User: What chemical problem does this site on the PqqD family protein from Nocardioides pose for a nanobody?

Target: MTTTARVRRLPVIDEYVEDGRSAVLVEGHALTLSEIATYVLSCLGEEWSAYDALVATVEAEVGAPAEGSTSEALEQVLRDLAGHRLVELDDSPVG

Starting nanobody: QVQLQESGGGLVQAGGSLRLSCAASGNISRFLLMGWYRQAPGKEREFVAAIFRQGDAFYADSVKGRFTISRDNAKNTVYLQMNSLKPEDTAVYYCASKIDNYWGQGTQVTVSS

Folding the sequences together gives this model.
């Protein structure tokens, strides 16, 4: 992710959480999210947020995984969420 | 409304162990993420460990391999097992659901050399 990268949550039709996982309906398909993906989604609003600020928040609240960095884990989660159209990533090069 | 109460703090020699407990007045299975934080005198509060409802645990680098967080949803309790304690672990330890802004009162841990 670049230093100017941004992320925001996209609207969903229905969302609920059971056993630490979110179940959402997106374009007529139901999805169950992992606990970390559910947490990350809860940190986002529909306004754009700086990626670096999100990394700092996640690291402060949940630390790092036993292997790898917080930033690497978070990027993977966000790309998965974007693939399901739950978030939007703007990783544009510095202009 | 949920209240969190820590216990298990105390004075221990360096290299020793303590187990902290955090009892909730309500059902903690509703909380996606529970955590432990600590604050030493004159310092900002810092993250120690967190655990998701299904058991995935995360740690600050300074405690990895020494501390273990666990949760027992049936008992409405979160634990922090602290091994190989060091003087720099001396702090007030707080249990929290930070997402929901519920915090305990804290329990003092003092590690003597």

Expert: The site is largely helical and mixes two kinds of chemistry. The target's Ile36, Tyr39 and Val62 offer nonpolar surface, while its Asp19, Glu35 and Glu61 carry negative charge. A binder has to cover the former without burying the acids unpartnered. All structures and binding effects here are computed, not measured. Numbering is sequential along each chain, with no antibody scheme applied.

User: Is predicted binding worse or better with D56Y?

Expert: Worse. The binder's Asp56, in CDR2, sits near the like charge of the target's Glu35. Tyrosine removes that charge, yet the design has no reliable pose, so contacts cannot explain the loss. The starting design remains the parent sequence.

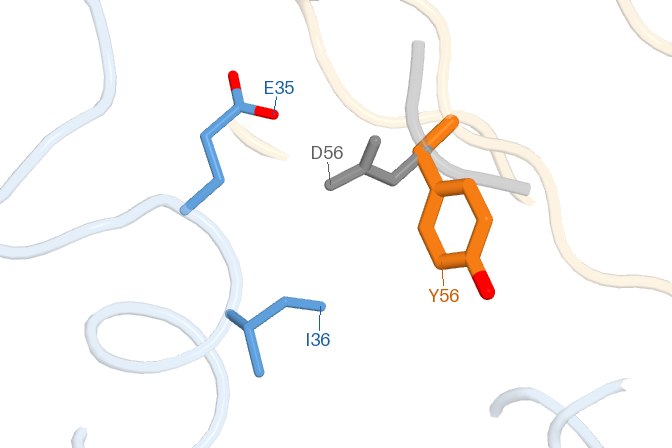
D56Y beside the target's Glu35 and Ile36, with the old side chain gray, the new one orange and target residues blue. Dashes in these pictures mark polar contacts in a single prediction; some don't hold up in repeat predictions, and the text doesn't count them.

User: Where does L33V+D56Y+I99R land relative to the parent sequence?

Expert: Above it in the predictions, so it becomes the parent sequence. In CDR3, Arg99 trades isoleucine's contact with the target's Tyr39 for hydrogen bonds to Ser42 and, through its own backbone, Glu61. In CDR1, Val33 keeps leucine's contact with Tyr39 but lets go of Val62. Tyr56 rests against Glu35, and the binder's Arg53 gains a salt bridge to Asp19. Added positive charge plausibly suits this acidic site, though no single substitution can be credited.

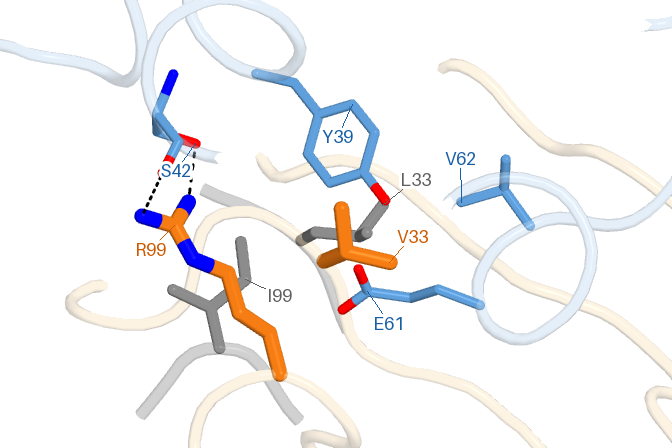
I99R and L33V with the target's Tyr39, Ser42, Glu61 and Val62.

User: Is the V33S design predicted to be the better binder?

Expert: No, it is predicted to be far worse, with no settled pose. The binder's Val33 lies against the target's Tyr39, and serine is probably too small and polar to cover that ring. Valine stays.

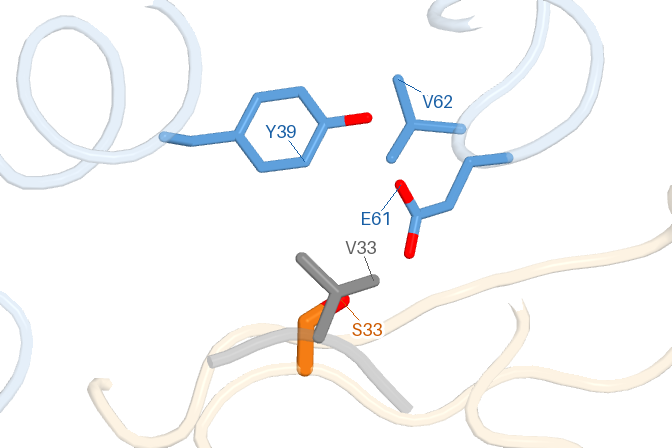
V33S overlaid on the parent pose, near the target's Tyr39, Glu61 and Val62.

User: Is F52I a stronger binder than the parent sequence in the model?

Expert: No, it is predicted to be much weaker and cannot be placed reliably. The binder's Phe52, in CDR2, touches the target's Glu35, Tyr39 and Val62. Isoleucine is also hydrophobic but branches next to the backbone, which suggests that shape matters here. It is dropped.

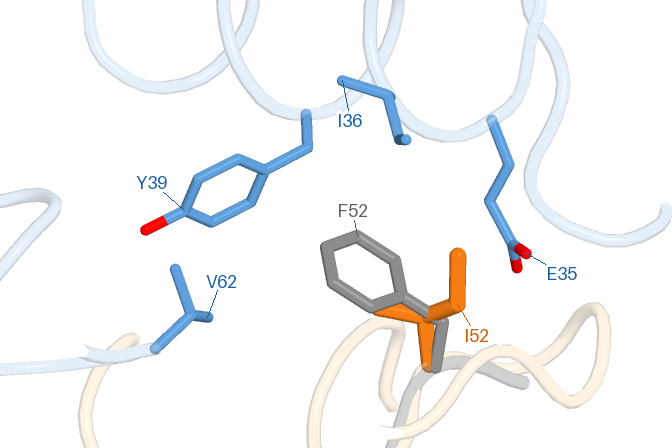
F52I overlaid on the parent pose, among the target's Glu35, Ile36, Tyr39 and Val62.

User: Imagine a version differing from the parent sequence only by F52Y+R53S+K98R. How would its affinity compare?

Expert: Its expected affinity is far lower, and no clear pose emerges. Tyr52 adds a hydroxyl where phenylalanine meets the target's Tyr39 and Val62, Ser53 cannot keep arginine's salt bridge to Asp19, and Arg98 enlarges a lysine lying against Ala60 and Glu61. Any of these could be responsible, and none is kept.

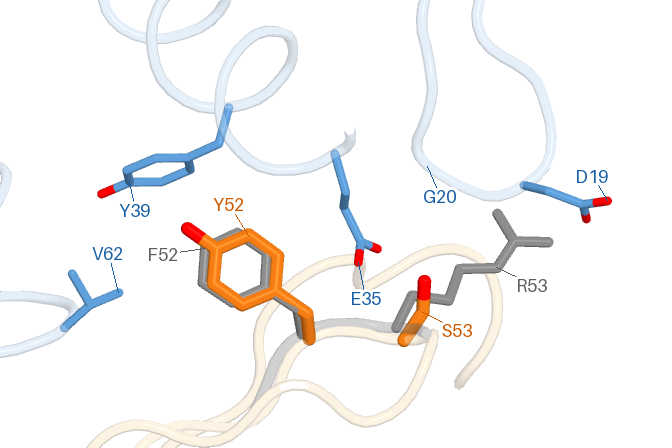
F52Y and R53S overlaid on the parent pose, near the target's Asp19, Glu35, Tyr39 and Val62.

User: True or false: with L32W, the nanobody is predicted to bind less well than the parent sequence.

Expert: False; it is predicted to bind better. The binder's Leu32, in CDR1, touches the target's Gly20, Glu35 and Tyr39, whereas tryptophan lies across Thr38, Tyr39 and Ser42. Its broad ring probably covers this helix face more fully. The binder's framework Tyr37 also moves its hydrogen bond from the backbone of the target's Glu61 to that of Ala60. Trp32 joins the parent sequence.

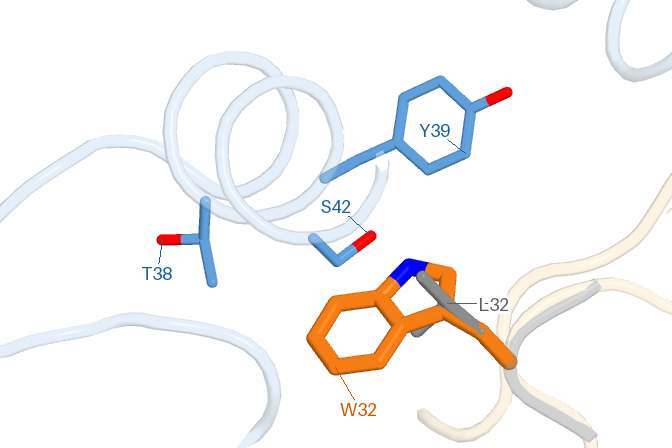
L32W against the target's Thr38, Tyr39 and Ser42, with the old binder overlaid on the new pose.

User: Does V33A+Y56N+R99T make predicted binding worse or better?

Expert: Much worse, leaving no dependable pose. All three side chains shrink. In the parent sequence, Val33 touches the target's Tyr39, Tyr56 touches Ile36, and Arg99 hydrogen-bonds to Ser42 and forms a salt bridge with Glu61. Threonine has neither that reach nor that charge, though the loss cannot be pinned on it alone. The design is discarded.

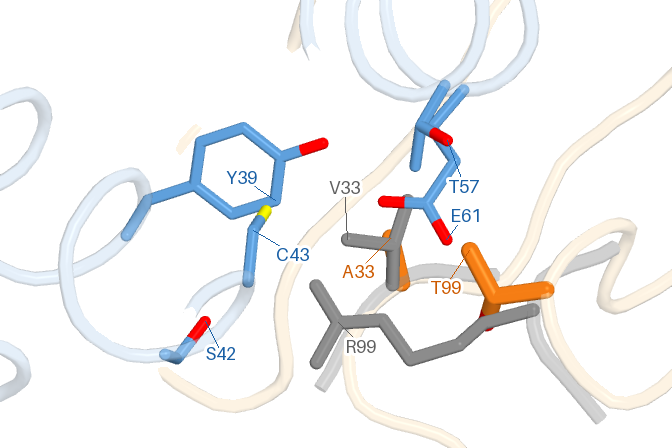
R99T and V33A overlaid on the parent pose, near the target's Tyr39, Ser42 and Glu61.

User: Where do the predictions place V33I+F52I+R99M?

Expert: Far below the parent sequence, which stands. Ile33 adds bulk where valine meets the target's Tyr39, and Met99 lacks arginine's charge for Glu61 and its hydrogen-bond donors for Ser42. The pose is unresolved, and since F52I is already damaging alone, this says little about the other two.

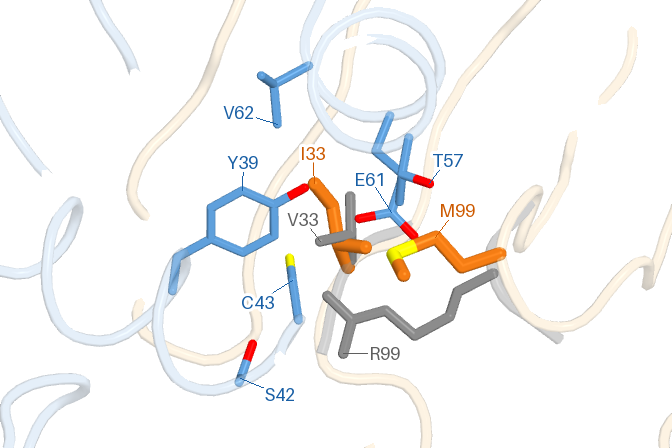
R99M and V33I overlaid on the parent pose, near the target's Tyr39, Ser42, Glu61 and Val62.

User: Is F52L+G55Q+D100N predicted to be the better binder?

Expert: Yes, predicted far better, and all three carry forward. Leu52 keeps phenylalanine's contacts with the target's Glu35, Ile36 and Tyr39, while the binder's Ala50 takes over at Val62. Gly55 has no lasting contact, but Gln55 hydrogen-bonds to Glu35 through its backbone, as do the binder's Arg53 and Gln54. CDR2 seems to settle around that acid. Position 100, in CDR3, makes no stable contact before or after, although losing its negative charge may help. This design cannot apportion the gain.

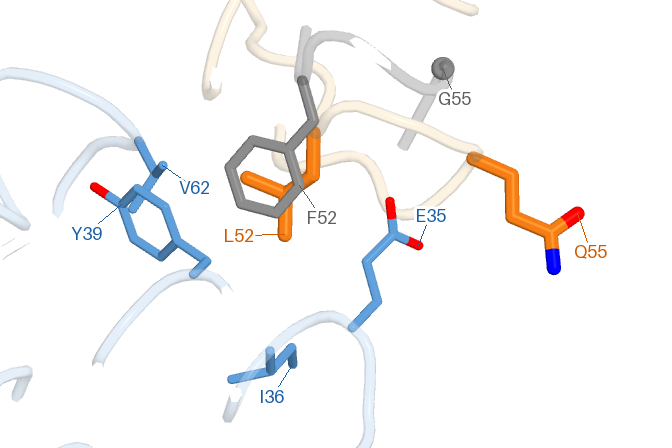
F52L and G55Q with the target's Glu35, Ile36, Tyr39 and Val62.

User: Does R30S come out as a stronger binder than the parent sequence?

Expert: No, it is predicted to be about equivalent. Neither arginine nor serine at this CDR1 position keeps hold of the target, so positive charge away from the interface appears to add little. Arg30 stays.

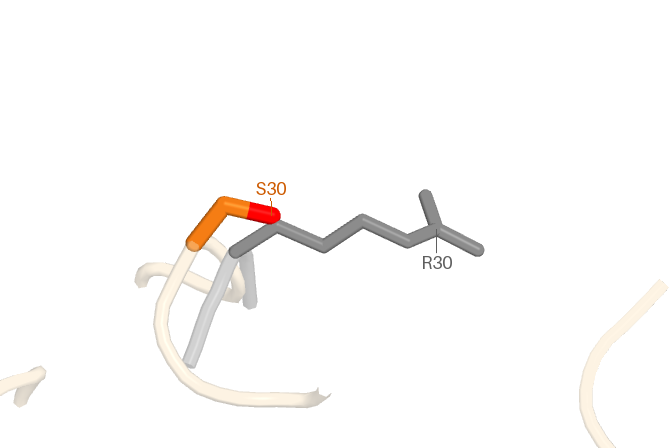
R30S, with no target residue near enough to draw.

User: Suppose the only difference is A50V+Y56F+K98L. How would affinity compare?

Expert: It is predicted to be far lower, with no trustworthy pose. Val50 may crowd the target's Val62, which alanine already touches. Phe56 removes the hydroxyl from a ring lying on Glu35 and Ile36, and Leu98 removes a positive charge beside Ala60. Their effects cannot be separated, and all are dropped.

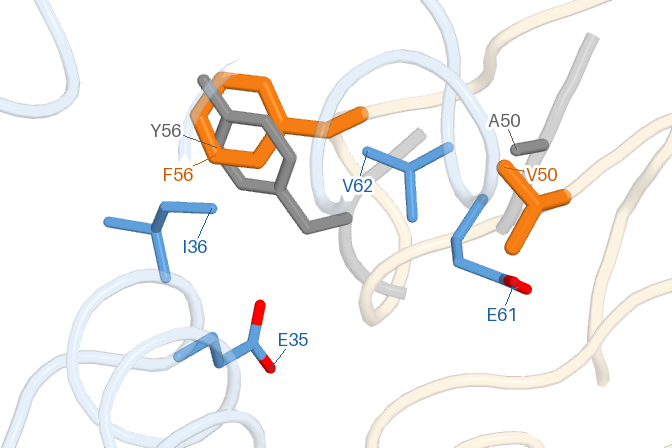
Y56F and A50V near the target's Glu35, Ile36, Glu61 and Val62.

User: True or false: V33L+Q54L+R99F lowers the modelled binding.

Expert: True, by a large margin, and the model finds no firm placement. Leu33 enlarges a valine fitted against the target's Tyr39 and Glu61. Leu54 replaces the polar glutamine beside Asp19, and Phe99 cannot form arginine's salt bridge with Glu61. Nonpolar groups facing acids are a plausible cost. The parent sequence holds.

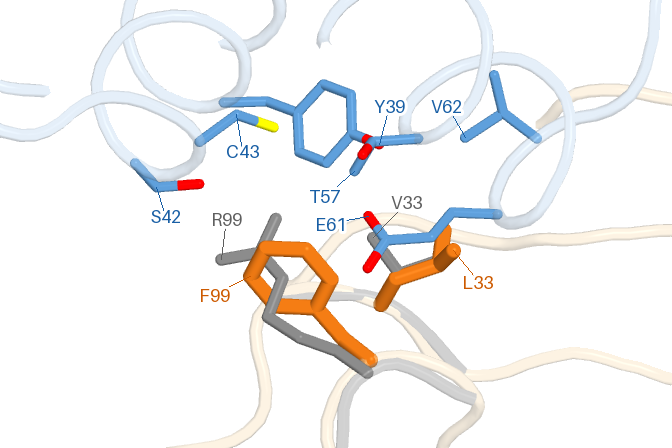
R99F and V33L overlaid on the parent pose, near the target's Tyr39, Ser42, Glu61 and Val62.

User: Is predicted binding worse or better with F58Y?

Expert: Worse. Either ring at this CDR2 position rests on the target's Val62, but with tyrosine the binder's Leu52 loses touch with Ile36. The hydroxyl may nudge the loop out of place. Phe58 is retained.

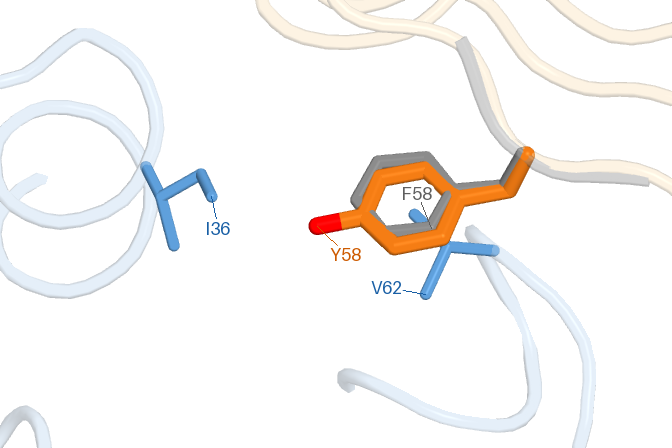
F58Y near the target's Ile36 and Val62.

User: Where does L52F land relative to the parent sequence?

Expert: Far below it in the predictions, without a credible pose. The binder's Leu52 fits against the target's Glu35, Ile36 and Tyr39. Earlier designs accommodate phenylalanine, so the ring probably conflicts with the loop as now arranged. This reversal shows that leucine matters in the present background, and it stays.

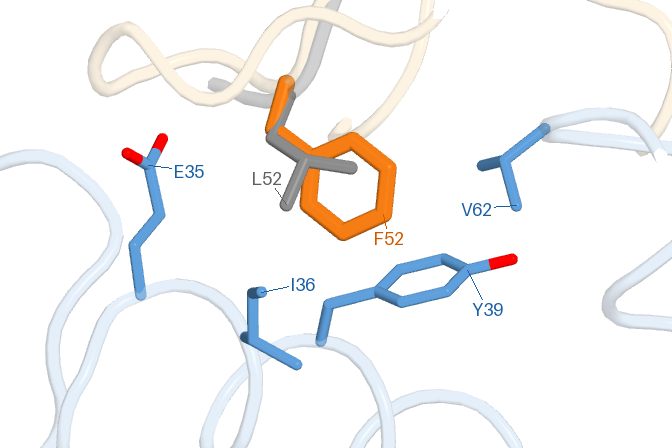
L52F overlaid on the parent pose, among the target's Glu35, Ile36, Tyr39 and Val62.

User: Is R53K+F58L+R99Y predicted to bind better?

Expert: No, far worse, and its placement is uncertain. Lys53 keeps the charge at a position that bonds to the target's Glu35 through its backbone. Leu58 removes the ring on Val62, and Tyr99 gives up the salt bridge to Glu61. Those two look costlier, but that is an inference. None is adopted.

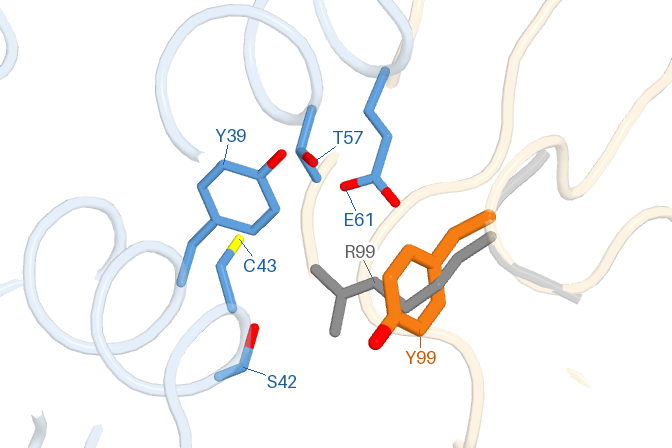
R99Y overlaid on the parent pose, near the target's Tyr39, Ser42 and Glu61.

User: Is W32V+V33H+L52E a stronger binder in the model?

Expert: No, it is predicted to be much weaker, with no defined pose. Val32 removes the broad ring on the target's Thr38 and Ser42, and His33 puts a larger, polar group where valine meets Tyr39. Glu52 swaps leucine for an acid beside Glu35, likely inviting repulsion. The parent sequence is unchanged.

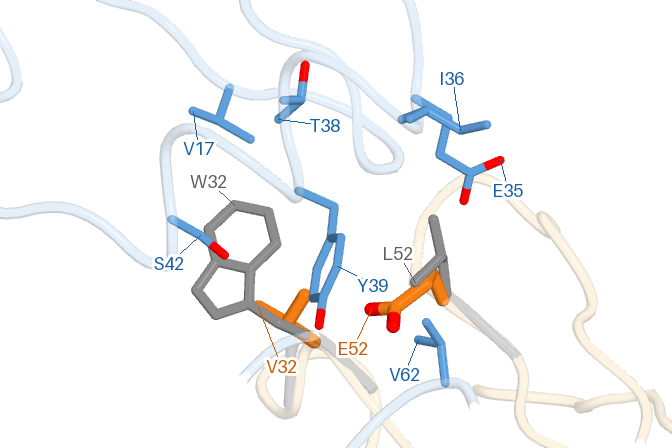
W32V and L52E overlaid on the parent pose, near the target's Glu35, Ile36, Thr38, Tyr39 and Ser42.

User: Imagine changing only L52M. How would affinity compare?

Expert: Predicted affinity is lower. Methionine touches the target's Glu35, Ile36 and Tyr39 just as leucine does, but the binder's Gln55 and Tyr56 lose their backbone hydrogen bonds to Glu35. Contacts gained elsewhere, such as Trp32 with the target's Gly20, do not compensate. Leucine's shape seems to position the loop better, and it is kept.

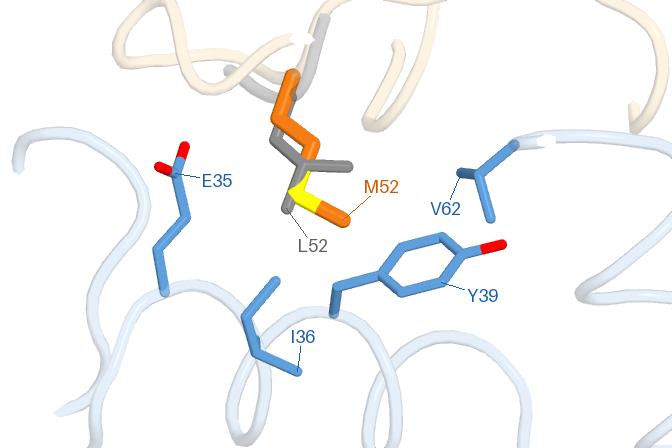
L52M among the target's Glu35, Ile36, Tyr39 and Val62.

User: True or false: with W32L+Q54R+F58Y, predicted binding falls short of the parent sequence.

Expert: True, far short. Arg54 adds a salt bridge to the target's Asp19, which glutamine only touches. However, Leu32 merely grazes the helix where tryptophan lies on Thr38 and Ser42, and the binder's Val33 loses contact with Glu61. Tyr58 still meets Val62 but is unfavorable on its own. The new ion pair does not rescue the combination, which is dropped.

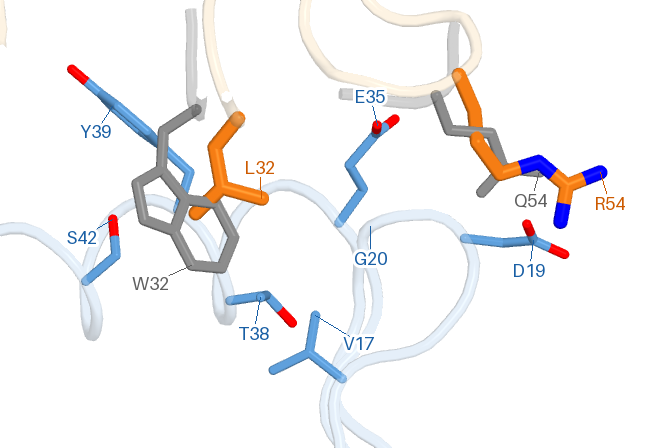
Q54R and W32L near the target's Asp19, Glu35, Thr38, Tyr39 and Ser42.

User: Which design is best overall?

Expert: The one carrying L32W+L33V+F52L+G55Q+D56Y+I99R+D100N. It is predicted to bind far better than the start, with moderate confidence in the modelled interface.

Final nanobody: QVQLQESGGGLVQAGGSLRLSCAASGNISRFWVMGWYRQAPGKEREFVAAILRQQYAFYADSVKGRFTISRDNAKNTVYLQMNSLKPEDTAVYYCASKRNNYWGQGTQVTVSS

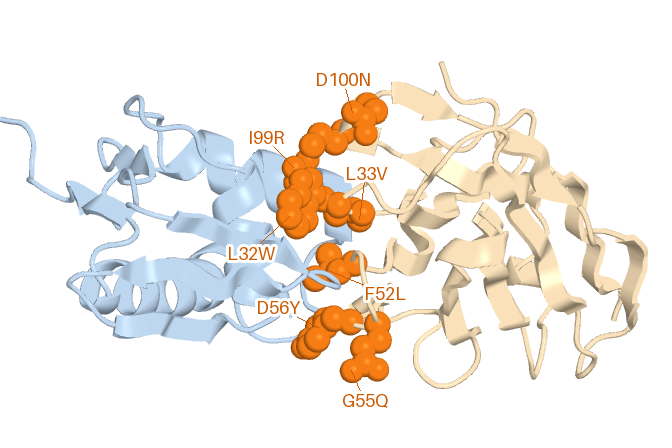
The whole final complex, with the target pale blue, the binder pale orange and side chains that differ from the start as orange spheres.

User: What does this target want from a binder?

Expert: The predictions favor closely fitted nonpolar side chains on the helices and polar partners for the acids. On the binder, that means a broad tryptophan at 32 over the target's Thr38 and Ser42, a compact valine at 33 against Tyr39, and phenylalanine at 58 on Val62. Leucine at 52 fits against Ile36 and Tyr39, while the backbone of binder residues 53 to 56 hydrogen-bonds to Glu35. Long, positive Arg99 reaches the target's Ser42 and Glu61; every design replacing it fares far worse, though always with other substitutions present.

The predictions disfavor serine at binder position 33, a hydroxyl on the ring at 58, and other hydrophobic shapes at 52 once the loop is arranged around Glu35. They also caution against judging a substitution out of context, since Tyr56 is unfavorable alone yet belongs to the best design.